# Tuning a minibinder against ribosome-binding factor A

The target is ribosome-binding factor A: MEESKRQKQVGKLVMEELSDIFQREGYNVKDGGMISISKVTMTPDLLEARVYLSLFQIKEPSEFLKHIKEKGWEFRKMLGARLKNQLRRVPELHFFNDDTLDYVFKMEGLFKQINEERSARESQSGQSTEPANDTE

The starting minibinder is: MKKKEIKKKIWELVVEAAIIIYRFLGDRKLVRFLLRQGKNGNAEDALEGIKEAKKIIKERAKKGKLNKTQARNAIKILDLVEKKIKKLEKKEKQ

The predicted pose of the binder on its target:
């Protein structure tokens, strides 16, 4: 079921405030890597927030996610302090690794396009033919 | 051998960053540009591409065409990639 306008508004607010909390507490940078919040979705009653994380250059992603989950009560407490005048209740936070296959497939198309450009250039050095325009 | 490995690492950094930036911004043209600038593993080309990508992201965010939180996060990822590429350049000269 699609989120309501209210769910989207609250989800965006939670994403923005929680992202700032991550930055202030140093969780957005870890051992030469970065974590960030890709999106937040809300349940219809606005009592639960699903927080999806993108992990860049994180050596042990599962252990890092576990650590974030264990600190969930602290994140909720800090979020509550920021949102006490804007929300009737501070939502429970549930954290996930955002590994959505949609973007992997979209990137696969780009990789094929770029690799075909490379192959065409290498072949072209031995035989001059049409440019490497691919309609696929 | 050492140079070939550094070029591979630069390409891998650009690819990993590009996937996340695509997720944040949904900008196929920007991601393709970034990948093209990093495809040879040349540090100078990748760094110049990163500089231009950050400029584009900042301009679009200022015009209200991007979610500001995700634009800021994309720029932070690019800053980190830039730092890592510069470290790899330093190792190459040693």

All structures here are computed, so every effect on binding is a prediction rather than a measurement.

## Trial 1: Arg23 to Gln

Changing the binder's Arg23 to Gln gives a poorer predicted binder than the starting design. On helix 1, arginine forms a salt bridge with target Asp98 and rests against Ser38. Glutamine keeps the hydrogen bonds to target Ser54 and the Asp98 backbone but loses the salt bridge and the Ser38 contact, suggesting that charge and reach matter here.

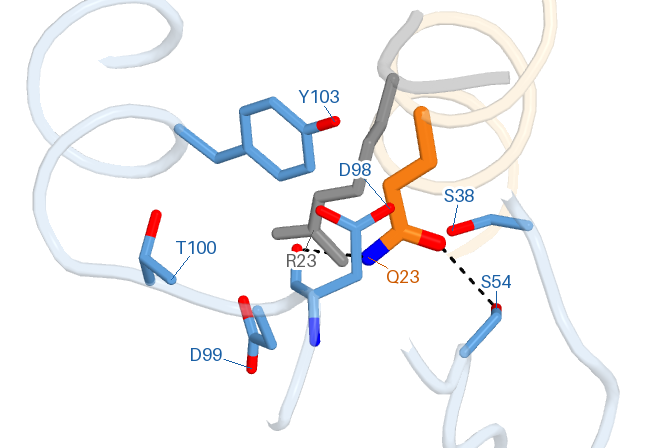
Arg23 to Gln, with the old side chain in gray, the new in orange, and target residues including Ser38, Ser54 and Asp98 in blue. Dashes in these pictures mark polar contacts in a single prediction; the description keeps to bonds found in a majority of the models.

## Trial 2: Asn73 to Met

Asn73 to Met, on binder helix 4, underperforms in silico. Both side chains lie against target Met34 and Ser36, so the local contacts offer no clear explanation. A short polar amide may suit the neighborhood of a serine better than a long, greasy chain.

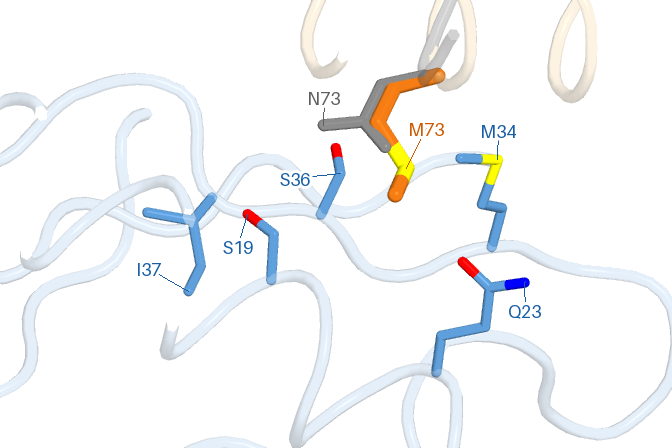
Asn73 to Met beside target Gln23, Met34 and Ser36.

## Trial 3: Asn67 to Leu

Predicted binding is weaker with Asn67 to Leu. This binder loop residue only grazes target Lys12 and Met15, whereas leucine settles against Lys12. Nearby, however, binder Gln70 loses its hydrogen bond to the target's Ser38 backbone, so the added contact may not repay the disturbance.

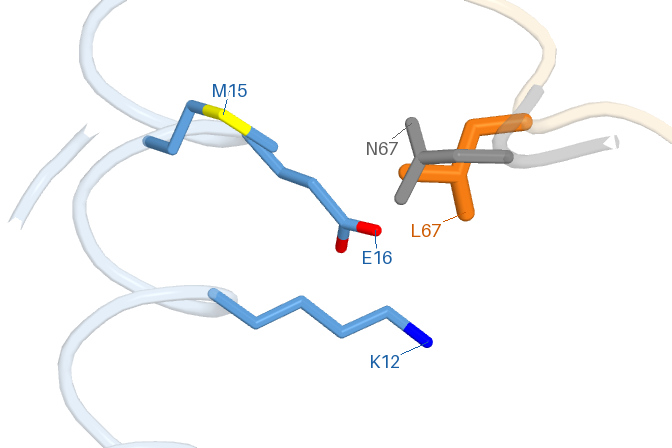
Asn67 to Leu near target Lys12, Met15 and Glu16.

## Trial 4: Tyr22 to Leu

Tyr22 to Leu, on binder helix 1, is expected to reduce affinity. Leucine still meets target Tyr103, Lys106 and Met107, but probably covers this helical surface less fully than a broad aromatic ring. Binder Lys39 also loses a backbone hydrogen bond to target Arg118.

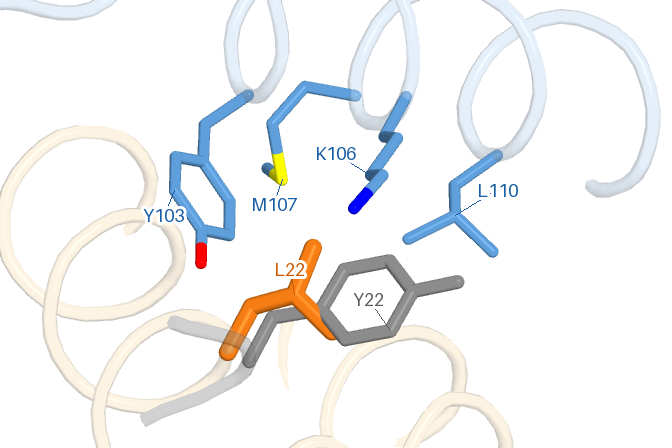
Tyr22 to Leu with target Tyr103, Lys106, Met107 and Leu110.

## Trial 5: Ile77 to Val

With Ile77 to Val, the design is expected to be a weaker binder. Valine, one carbon smaller, preserves this helix 4 position's contacts with target Met34 and Phe56, while binder Ala17 loses touch with Phe56. The hydrophobic fit around that ring may loosen.

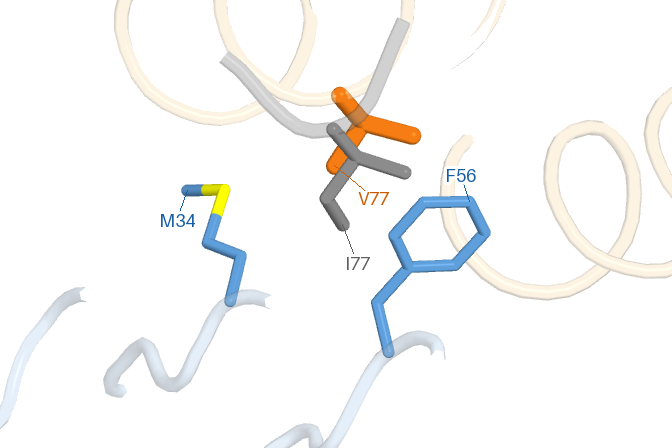
Ile77 to Val next to target Met34 and Phe56.

## Trial 6: Phe24 to His

Phe24 to His outperforms the starting design in silico by a wide margin. On binder helix 1, phenylalanine sits against target Ser36, Ser38 and Ser54, whose hydroxyls favor polar partners. Histidine stays against Ser38 and hydrogen-bonds to Ser36, so a polar ring seems a better match for these strands. Binder Ile20 and Thr69 also gain contacts with target Ser54 and Met15, respectively. This design becomes the running best, and His24 is carried forward.

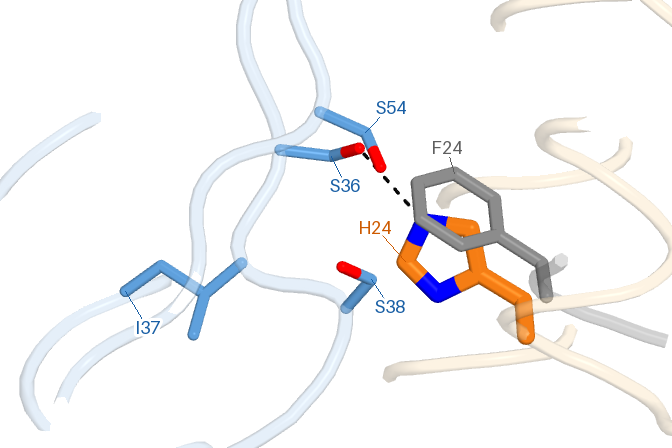
Phe24 to His with target Ser36, Ile37, Ser38 and Ser54.

## Trial 7: Ile19 to Thr

Ile19 to Thr leaves predicted binding about the same and is not kept. Isoleucine on binder helix 1 leans on target Met107, which the smaller, more polar threonine hardly reaches. That contact appears to contribute little.

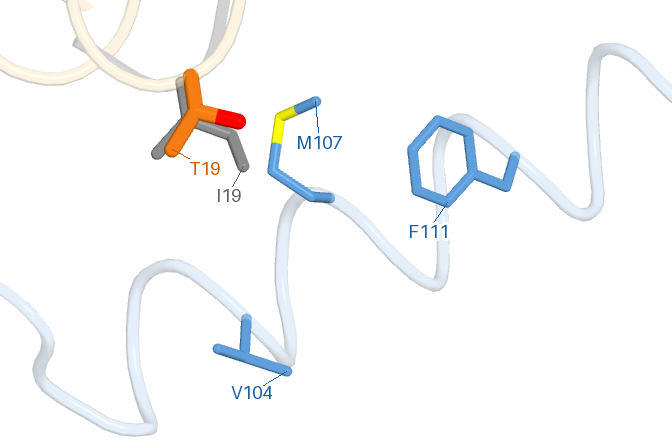
Ile19 to Thr near target Val104, Met107 and Phe111.

## Trial 8: Leu13 to Thr

Leu13 to Thr makes a poorer predicted binder than the running best. From binder helix 1, leucine lies against target Gln57, while threonine only brushes it and Phe56. The shorter reach, perhaps with threonine's lower preference for helices, may outweigh a new hydrogen bond from binder Lys84 to target Gln57.

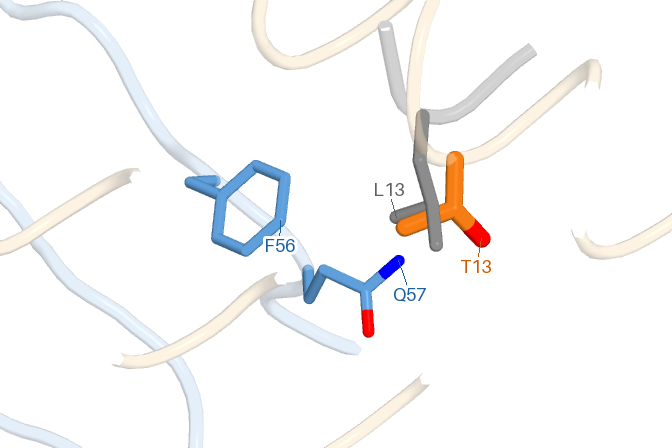
Leu13 to Thr beside target Phe56 and Gln57.

## Trial 9: Arg36 to Ala

Trimming Arg36 to Ala is expected to reduce affinity. Arginine on binder helix 2 makes a salt bridge with target Glu117, and alanine has no lasting contact with the target. The charge pair probably helps hold the facing helices together.

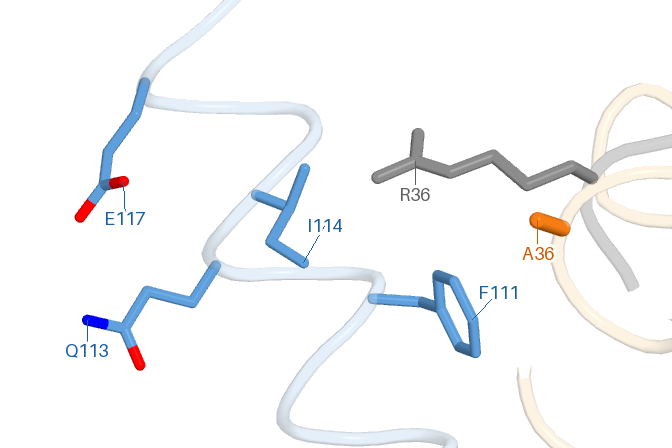
Arg36 to Ala with target Gln113, Ile114 and Glu117.

## Trial 10: Asn73 to Arg

Predicted binding is far weaker with Asn73 to Arg. The binder's asparagine fits against target Met34 and Ser36, but the arginine variant cannot be placed reliably, leaving its contacts unknown. Since methionine also fares poorly here, the site may have little room for long side chains.

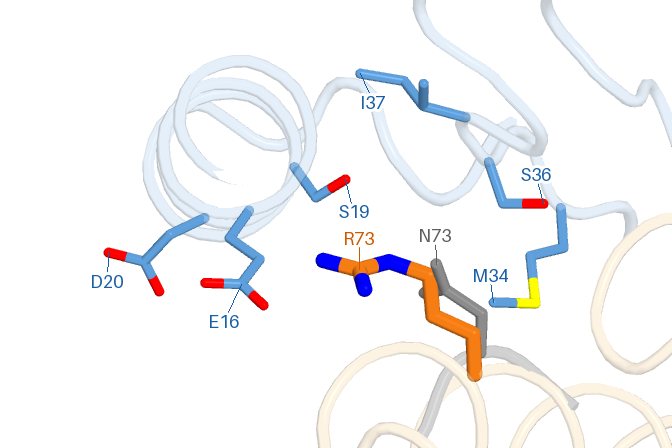
Asn73 to Arg with target Ser19, Asp20, Met34 and Ser36.

## Trial 11: Glu16 to Asp

Shortening the binder's Glu16 to Asp yields a much poorer predicted binder. Glutamate extends from helix 1 to touch target Phe56 and hydrogen-bond with both the side chain and backbone of Gln57. Aspartate retains only the Phe56 contact. Because the charge is unchanged, the likely problem is reach.

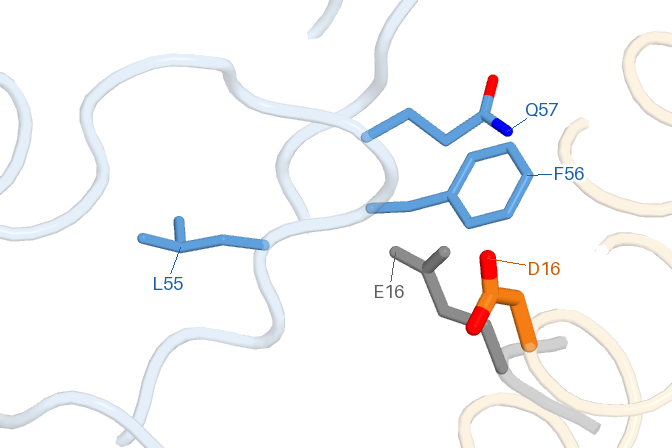
Binder Glu16 to Asp beside target Leu55, Phe56 and Gln57.

## Trial 12: His24 to Asn

His24 to Asn greatly underperforms in silico. The binder's histidine hydrogen-bonds to target Ser36 and touches Ser38, while asparagine gives no trustworthy arrangement of the complex to compare. Taken with the phenylalanine result, this suggests that the site needs ring shape and polarity together.

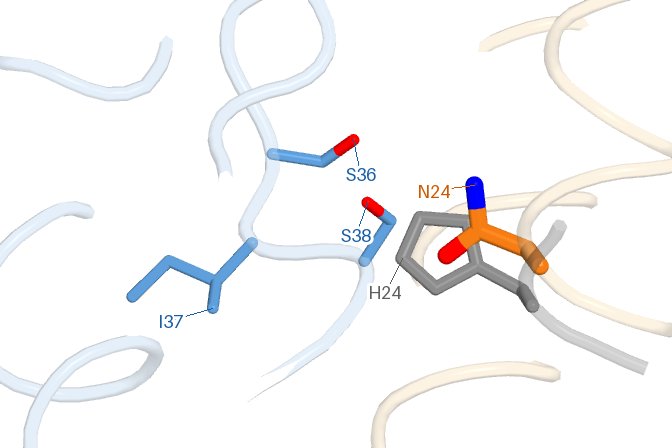
His24 to Asn with target Ser36, Ile37 and Ser38.

## Trial 13: Asn40 to Glu

Expected affinity is essentially unchanged by Asn40 to Glu, and the running best stands. In this binder loop, asparagine touches target Arg121, and glutamate turns that contact into a salt bridge. Charged groups give up favorable interactions with water when they pair, which may cancel the benefit here.

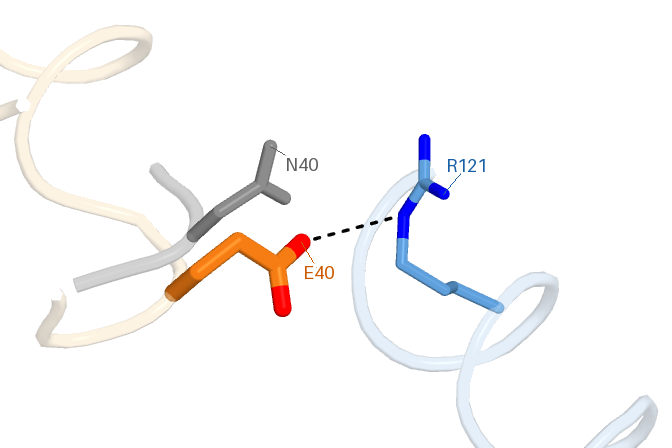
Asn40 to Glu next to target Arg121.

## Trial 14: Leu80 to Ser

The design carrying Leu80 to Ser is expected to be a far weaker binder. Leucine on binder helix 4 nestles against target Met34 and Phe56. With serine, the binder's placement is too uncertain to read contacts, but a small polar group would plausibly leave this hydrophobic patch poorly covered.

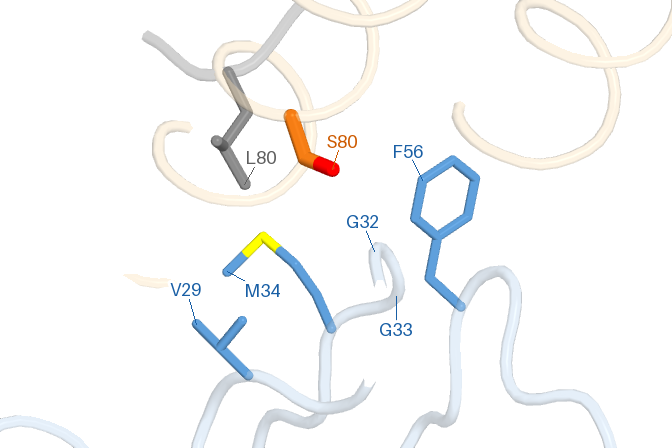
Leu80 to Ser with target Gly32, Gly33, Met34 and Phe56.

## Trial 15: Thr69 to His

Thr69 to His, on binder helix 4, underperforms in silico. Threonine touches target Met15. Histidine instead meets target Glu16, Ser19 and Asp20 and hydrogen-bonds to that glutamate's backbone. These polar contacts may be worth less than the lost contact with methionine.

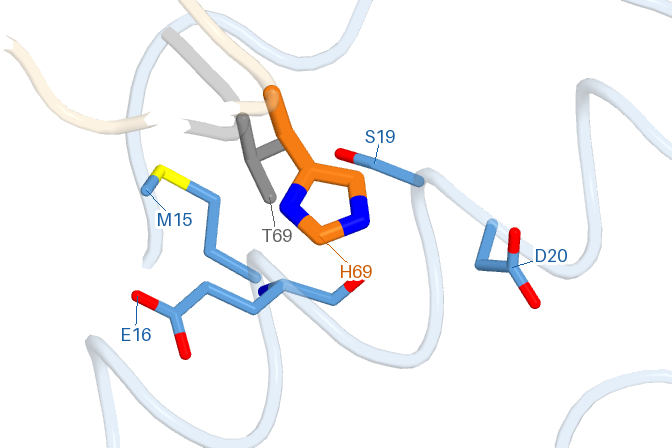
Thr69 to His near target Met15, Glu16, Ser19 and Asp20.

## Trial 16: Glu16 to Phe

Changing the binder's Glu16 to Phe is expected to reduce affinity sharply. The hydrogen bonds to target Gln57 disappear and the binder shifts, with the new ring against target Met34, Ser54, Phe56 and Leu101. Binder Ile20 also leaves target Ser54 and Phe56. As with aspartate, losing the grip on Gln57 seems costly.

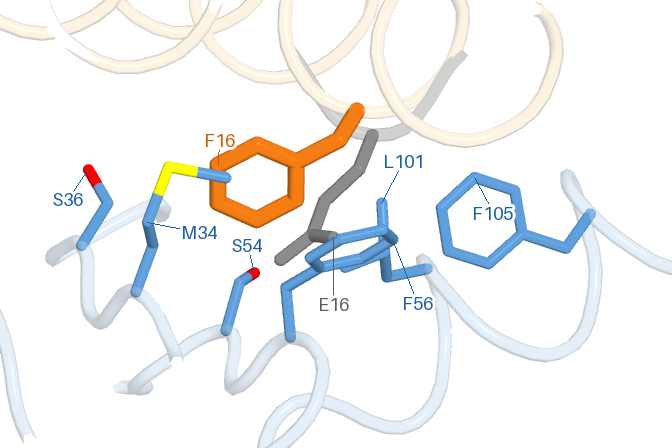
Binder Glu16 to Phe, with the old binder overlaid on the new pose, near target Met34, Ser54, Phe56 and Leu101.

## Trial 17: Gln70 to His

Gln70 to His is expected to enhance affinity and joins the running best. On binder helix 4, glutamine contacts target Met15, while histidine spans both Met15 and Ser38. Its flat ring may fill the space between the target's helix and strand more snugly. Binder Ala17 also regains contact with target Phe56.

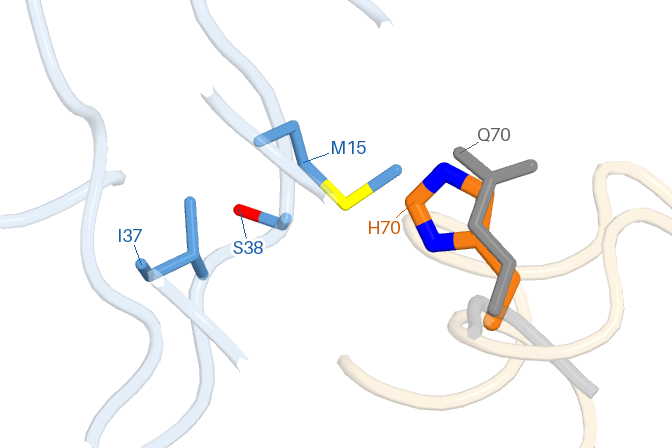
Gln70 to His with target Met15, Ile37 and Ser38.

## The overall best design

The best design combines the substitutions Phe24 to His and Gln70 to His. It is a far better predicted binder than the starting design, and its interface is modeled with confidence.

Its sequence is: MKKKEIKKKIWELVVEAAIIIYRHLGDRKLVRFLLRQGKNGNAEDALEGIKEAKKIIKERAKKGKLNKTHARNAIKILDLVEKKIKKLEKKEKQ

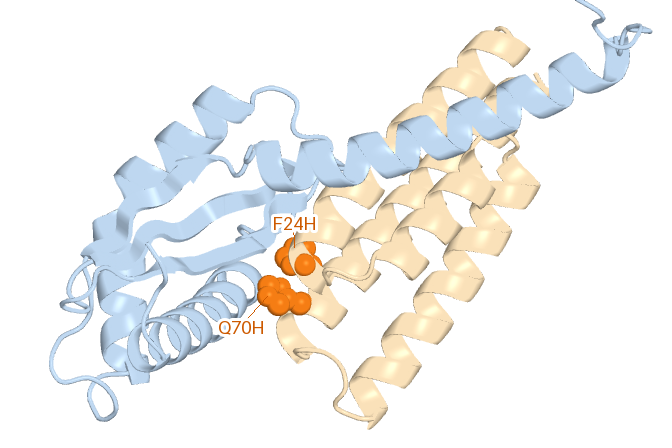
The whole final complex, with the target in pale blue, the binder in pale orange, and the changed side chains His24 and His70 as orange spheres.

## What this target wants from a binder

The predictions favor substantial hydrophobic side chains around target Met34 and Phe56, supplied by binder Ile77 and Leu80. Next door, target Gln57 is best served by binder Leu13 and by Glu16, which is long enough to hydrogen-bond with it.

Along the target's serine-rich strands, the preference is for polar rings at binder positions 24 and 70, a compact asparagine at 73, and arginine at 23 reaching toward target Asp98. Against the target's helices, the predictions favor the binder's aromatic Tyr22, its small Thr69, and its Arg36 paired with target Glu117. Binder positions 19 and 40 tolerate the substitutions tried.

The predictions argue against shrinking binder residues 13, 16, 77 or 80, lengthening residue 73, or putting a bulky hydrophobic ring at position 16. They also caution against valuing a new contact in isolation, since several substitutions that add one leave predicted binding unchanged or weaker.